# Mutating an antibody Fv against a gammaproteobacterial surface antigen

The target is a surface antigen domain-containing protein from Gammaproteobacteria: MMKKTGLFLIVLISMLMAAQSHGLGLGMLDFLPVKHFTDEDWRMAKASAGKALQQGKEGQVFTWLNEANNHKGAYKLLNILEVDGRACRDLYIRHITRNYKGSGSYRFCKMDSGEWKTTGRTPDE

The starting antibody Fv, numbered sequentially along each chain, is: VH: EVQLVESGGGLVQPGGSLRLSCAASEITFRYHPKRWVRQAPGKGLEWVSDIFHRGSKRYADSVKGRFSISRDNSKNTMYLQMSDLRAEDTAVYYCARGLYMGPERMDVWGQGTTVTVSS VL: DIQMTQSPASLSASVGDRVTISCQASQDIYDFLNWYQHKPGRAPKLLIFDADDLKTGVPSRFSGSGSGTHFTLTISSLQPEDIATYYCLQGFQSPYTFGGGTKVEIK

Every structure and binding outcome here comes from prediction, with nothing measured in an experiment.

Candidate 1. Heavy-chain H53L is predicted to be tolerated, with no real change in binding. In CDR-H2, His53 hydrogen-bonds to target Glu58 and the Ile80 backbone while resting against Asn79 and Leu81. Leucine keeps only the Asn79 contact, which suggests that the histidine's polar interactions contribute little overall. The starting design remains the parent sequence, the one to which new mutations are added.

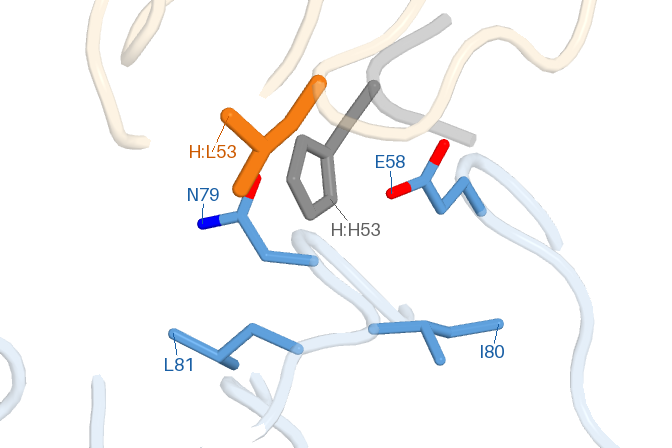
Heavy-chain H53L is shown with the old side chain gray, the new one orange, and target Glu58, Asn79, Ile80 and Leu81 blue. Here and below, any dashes link polar atoms that lie close in one sampled model; some don't hold up in repeat predictions, and the text doesn't count them.

Candidate 2. Heavy-chain S56R is predicted to boost binding. The short CDR-H2 serine only grazes target Glu58, whereas arginine lies along Lys57 and Glu58 and hydrogen-bonds to the Glu58 backbone. Longer reach and a positive charge near an acidic residue probably explain the gain. This candidate becomes the parent sequence.

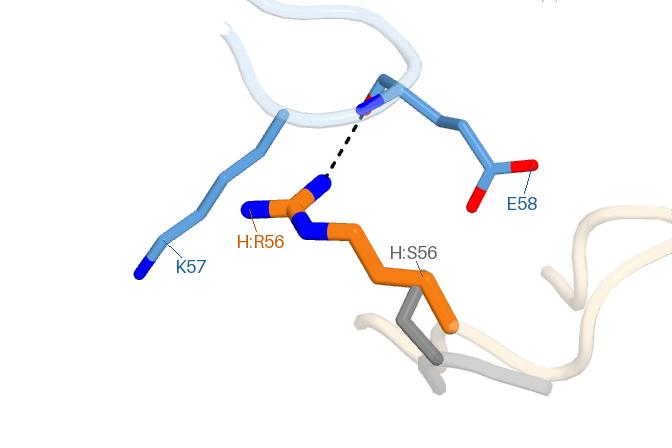
Heavy-chain S56R appears beside target Lys57 and Glu58.

Candidate 3. With heavy-chain M101D, predicted affinity is essentially unchanged. Met101 in CDR-H3 leans on target Thr122 and Asp124, while the aspartate instead uses its backbone to hydrogen-bond with Ser105. The exchange appears roughly even, and the parent sequence keeps methionine.

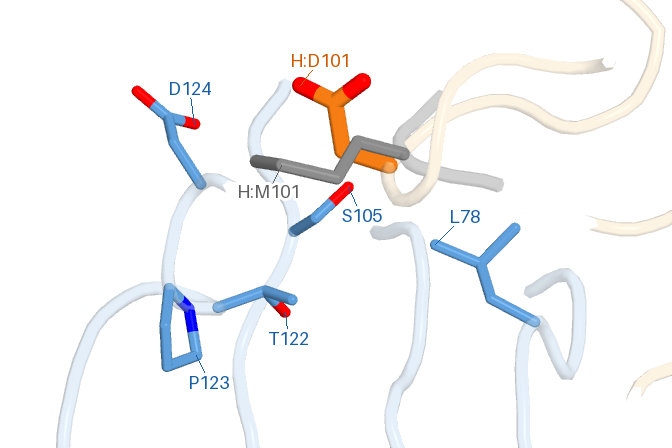
Heavy-chain M101D is drawn with target Ser105, Thr122 and Asp124.

Candidate 4. Heavy-chain R54Y+P103R is computed to be strongly unfavorable. In the parent sequence, Arg54 meets target Ile80 and Pro103 meets target Tyr92. The mutant cannot be placed reliably on the target, so its contacts are unknown. Removing proline might loosen CDR-H3, but neither mutation can be singled out, and both are dropped.

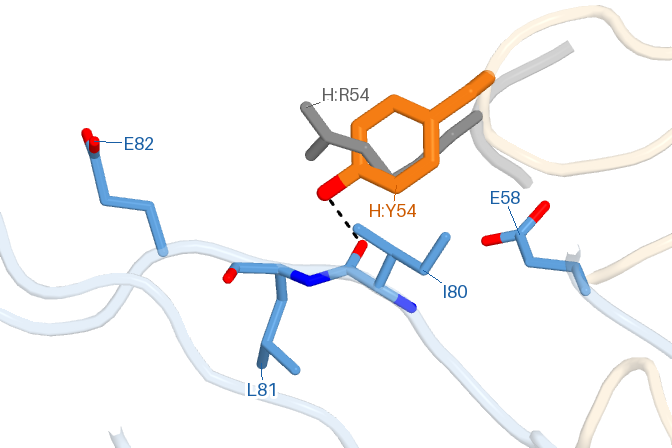
Heavy-chain R54Y is shown near target Glu58, Ile80, Leu81 and Glu82.

Candidate 5. Heavy-chain Y100T+G102P is disfavored by the calculation. Threonine gives up the tyrosine's contacts with target Asn79 and Thr122, while proline settles against Tyr92, which glycine only brushed. The cost could come from the lost aromatic surface or from stiffening a flexible point in CDR-H3. The parent sequence stands.

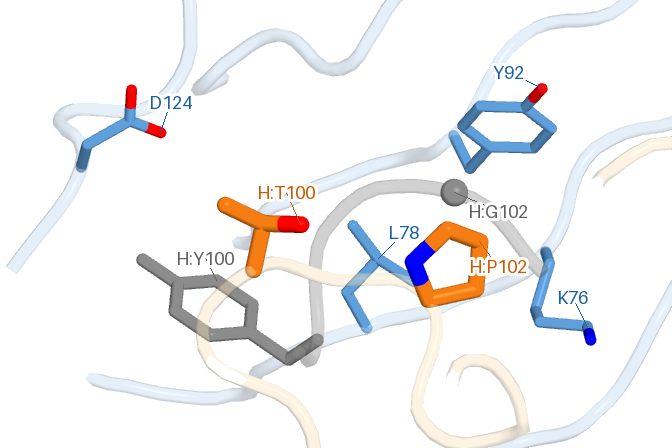
Heavy-chain Y100T+G102P is shown with target Lys76, Leu78, Tyr92 and Asp124, the old binder overlaid on the new pose.

Candidate 6. Heavy-chain R58K sharply decreases predicted affinity. Arg58 in CDR-H2 sits just within reach of target Glu58 and Gly59, and lysine makes no consistent contact. Elsewhere, heavy-chain Phe52 leaves target Gly59, heavy-chain Arg56 leaves target Lys57, and light-chain Asp28 loses its salt bridge to target Lys72. Since the charge is unchanged, arginine's broad guanidinium group may help position its neighbors. Arginine stays.

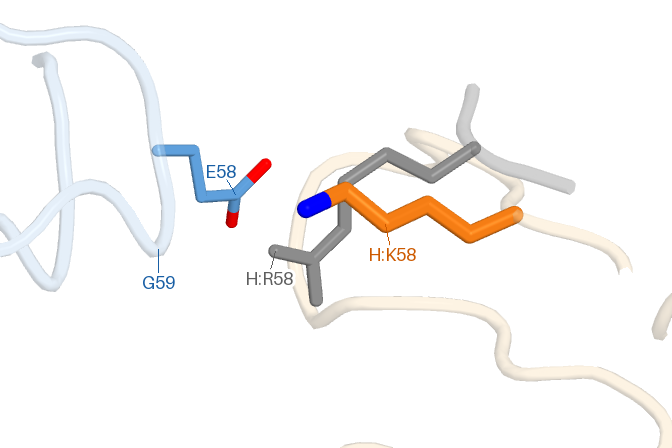
Heavy-chain R58K appears with target Glu58 and Gly59.

Candidate 7. Heavy-chain R56H + light-chain Y30V is predicted to diminish binding. Histidine retains only a faint contact with target Glu58. In CDR-L1, Tyr30 covers target Thr63, Lys72, Gly73 and Ala74, a patch that the smaller valine scarcely reaches, and the antibody shifts on the target. Both side chains lose reach, so either could be responsible, and neither mutation is kept.

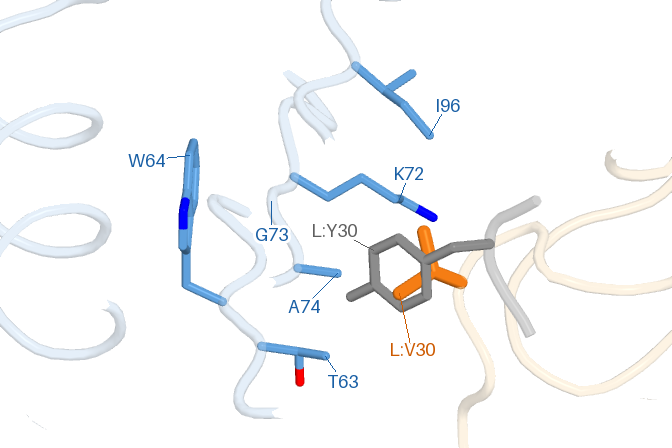
Light-chain Y30V is drawn with target Thr63, Lys72, Gly73 and Ala74.

Candidate 8. Heavy-chain E104L is predicted to be very damaging. Glu104 in CDR-H3 forms a salt bridge with Lys76 on a target strand, whereas leucine hardly meets that lysine. A hydrocarbon side chain cannot pair with the positive charge, which is the likely source of the penalty. The parent sequence retains glutamate.

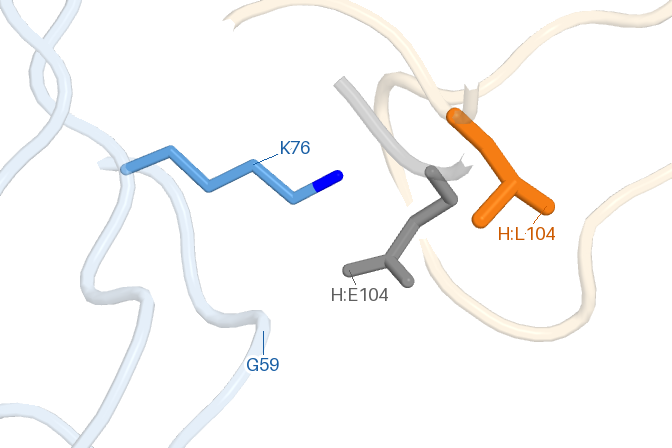
Heavy-chain E104L is shown alongside target Gly59 and Lys76.

Candidate 9. Light-chain D31Y is strongly disfavored by the calculation. Asp31 in CDR-L1 lies against target Arg94 and forms a salt bridge with it. The mutant's placement is too uncertain to say what tyrosine does, although lost charge and added bulk are both plausible causes. The mutation is discarded.

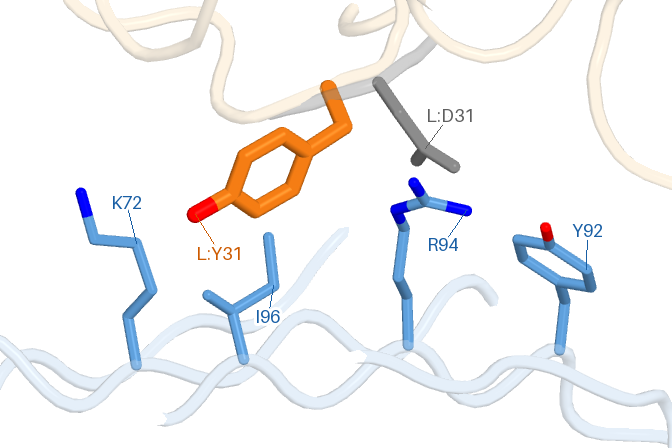
Light-chain D31Y appears among target Lys72, Tyr92, Arg94 and Ile96.

Candidate 10. Heavy-chain R54S is computed to be about neutral. Arginine's contact with target Ile80 gives way to a hydrogen bond from serine to target Glu58. This CDR-H2 position apparently needs neither length nor positive charge, but with no clear gain the parent sequence is unchanged.

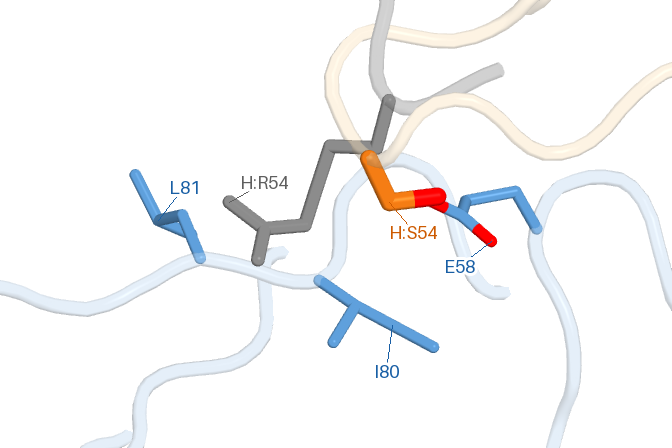
Heavy-chain R54S is drawn with target Glu58, Ile80 and Leu81.

Candidate 11. With heavy-chain Y100A+M101D, predicted affinity increases greatly. Tyr100 had rested on target Asn79 and Thr122, and Met101 on Thr122 and Asp124, but their replacements only skim the surface around Leu78 and Ser105. Meanwhile, the backbone of light-chain Tyr30 gains a hydrogen bond to target Arg94. M101D alone was neutral in the same parent sequence, so the gain depends on Y100A, by itself or together with the aspartate. The local contacts do not explain it, though a slimmer CDR-H3 may let the rest of the antibody seat better. Both mutations join S56R in the new parent sequence.

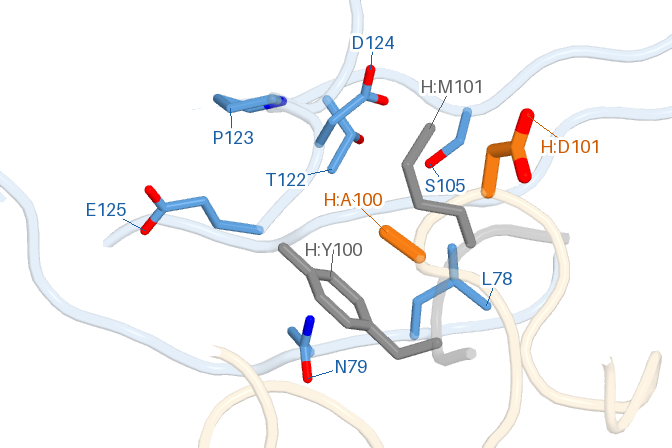
Heavy-chain Y100A+M101D is shown with target Leu78, Asn79, Ser105, Thr122 and Asp124.

Candidate 12. Light-chain D31F is computed to be highly unfavorable. In this parent sequence, Asp31 touches target Arg94 and forms a salt bridge with Lys101. Phenylalanine spreads over target Lys72, Ala74, Arg94 and Ile96, but the salt bridge disappears, the antibody shifts, and heavy-chain Phe52 and Arg54 lose contacts. Together with D31Y, this suggests that the basic patch suits a small acid better than an aromatic ring. Aspartate stays.

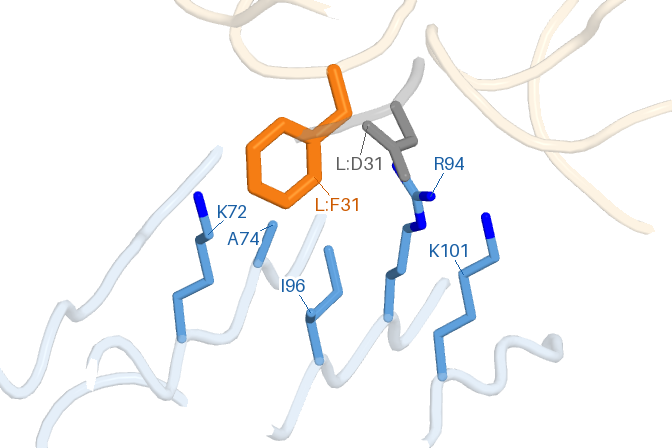
Light-chain D31F appears with target Lys72, Ala74, Arg94, Ile96 and Lys101.

Candidate 13. Heavy-chain R56H, now on its own, is predicted to diminish binding severely. Histidine loses the contact with target Lys57 and the hydrogen bond to the Glu58 backbone, keeping only a glancing touch. Heavy-chain Arg58 picks up a bond to that backbone, apparently without compensating. As with serine, the shorter side chain seems unable to span this target loop, so Arg56 is retained.

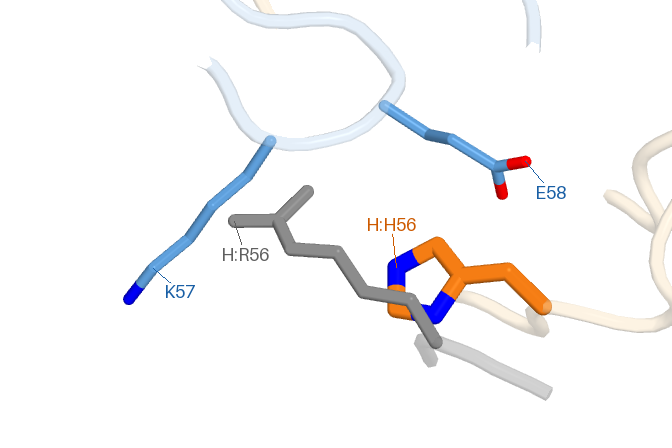
Heavy-chain R56H is drawn beside target Lys57 and Glu58.

Candidate 14. Predicted affinity decreases with light-chain Y30W+D50S. Tryptophan covers the tyrosine's patch and extends to target Arg94 and Ile96, but lacks the backbone hydrogen bond to Arg94. In CDR-L2, serine gives up the salt bridge from Asp50 to target Arg94 and its hydrogen bond to Tyr92. Light-chain Asp31 also parts from target Lys101. Wider aromatic coverage apparently does not repay these polar losses, and the pair is set aside.

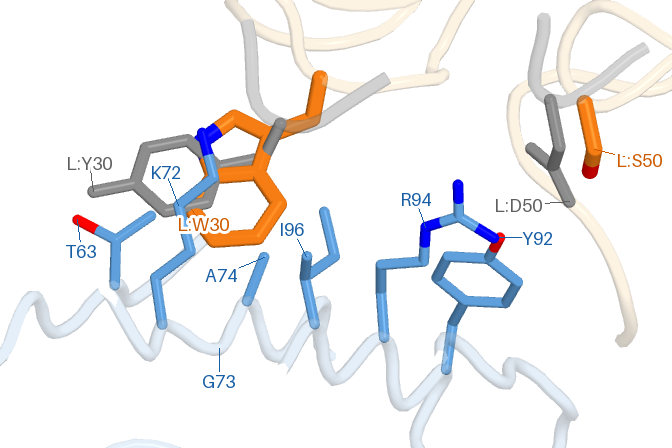
Light-chain Y30W+D50S is shown with target Thr63, Lys72, Tyr92, Arg94 and Ile96.

Candidate 15. Light-chain Y30W alone is predicted to be severely damaging. Tryptophan still lies over target Thr63, Lys72, Gly73 and Ala74, yet the backbone bond to Arg94 is again missing, as is the salt bridge from light-chain Asp28 to target Lys72. The larger ring may disturb how CDR-L1 sits. The penalty was milder with D50S present, for reasons the contacts leave unclear. The parent sequence keeps tyrosine.

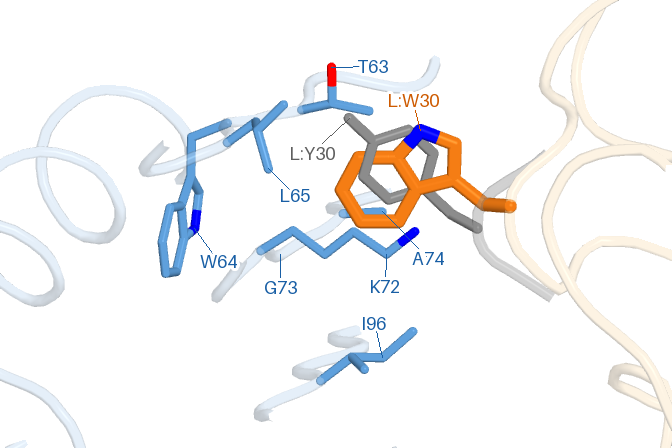
Light-chain Y30W appears with target Thr63, Lys72, Gly73 and Ala74.

Candidate 16. Heavy-chain R58T + light-chain F92L is heavily disfavored by the calculation. Threonine loses the arginine's slight contact with target Glu58 and Gly59. In CDR-L3, Phe92 spans target Val61 and Thr63, while leucine reaches only Val61. Light-chain Tyr30 also loses its hold on target Gly73, Ala74 and Arg94. The R58K result makes the heavy-chain mutation a suspect, but the effects cannot be separated, and neither is carried forward.

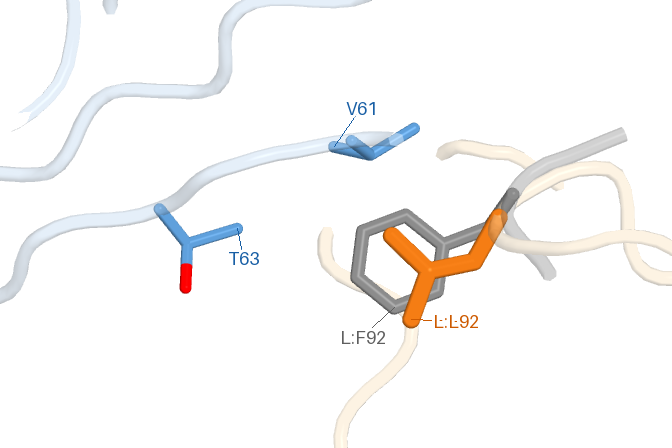
Light-chain F92L is drawn with target Val61 and Thr63.

Candidate 17. Light-chain D52F brings a large decrease in predicted affinity. Asp52 in CDR-L2 forms a salt bridge with target Lys101, whereas phenylalanine merely rests against that lysine. The backbone bond from light-chain Tyr30 to target Arg94 also disappears. Nonpolar contact seems a poor substitute for charge pairing here, and the mutation is dropped.

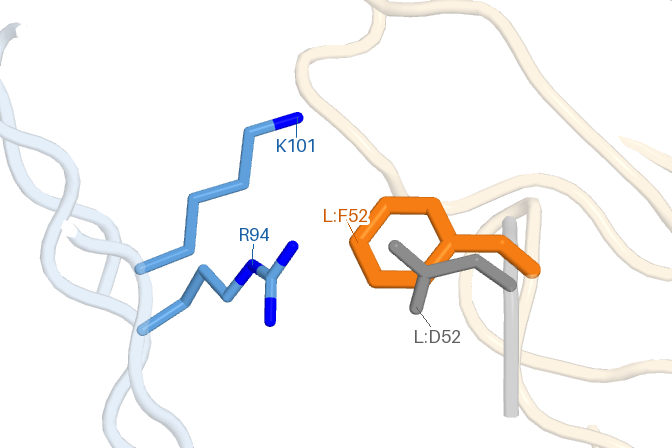
Light-chain D52F is shown near target Arg94 and Lys101.

The best design overall is candidate 11, which carries heavy-chain S56R+Y100A+M101D, has a confidently modelled interface, and is predicted to bind far better than the starting antibody: VH: EVQLVESGGGLVQPGGSLRLSCAASEITFRYHPKRWVRQAPGKGLEWVSDIFHRGRKRYADSVKGRFSISRDNSKNTMYLQMSDLRAEDTAVYYCARGLADGPERMDVWGQGTTVTVSS VL: DIQMTQSPASLSASVGDRVTISCQASQDIYDFLNWYQHKPGRAPKLLIFDADDLKTGVPSRFSGSGSGTHFTLTISSLQPEDIATYYCLQGFQSPYTFGGGTKVEIK

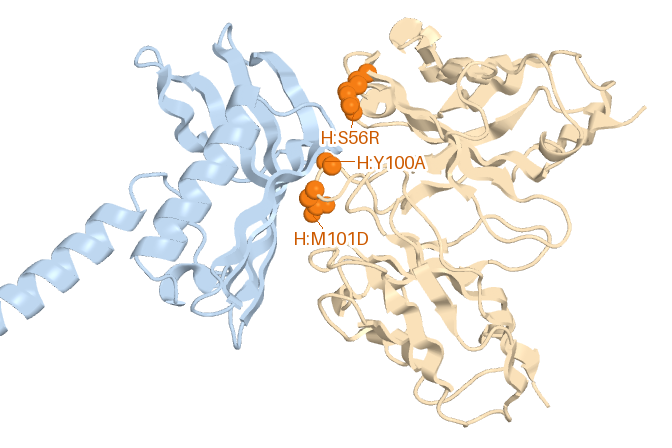
The whole final complex is shown with the target pale blue, the binder pale orange, and the side chains that differ from the start as orange spheres.

The predictions favor a binder that meets this target's basic strand residues with acids. The clearest cases are heavy-chain Glu104 opposite target Lys76, and light-chain Asp31 and Asp52 at the patch formed by target Arg94 and Lys101. Light-chain Asp28 and Asp50 also form salt bridges, although neither was mutated alone. On the neighboring target surface around Thr63 and Ala74, the calculation prefers tyrosine at light-chain position 30, accompanied by light-chain Phe32 and Phe92, whose individual importance is less certain.

At the target's Lys57–Glu58 loop, the predictions favor the reach and hydrogen bonding of arginine at heavy-chain positions 56 and 58, while heavy-chain positions 53 and 54 tolerate leucine and serine, respectively. In CDR-H3, they favor the compact pair Ala100 and Asp101. The changes to avoid are those computed to cost the most: replacing the key acids with hydrophobic or aromatic side chains, enlarging light-chain Tyr30 to tryptophan, and exchanging heavy-chain Arg56 or Arg58, even for a residue that looks chemically similar.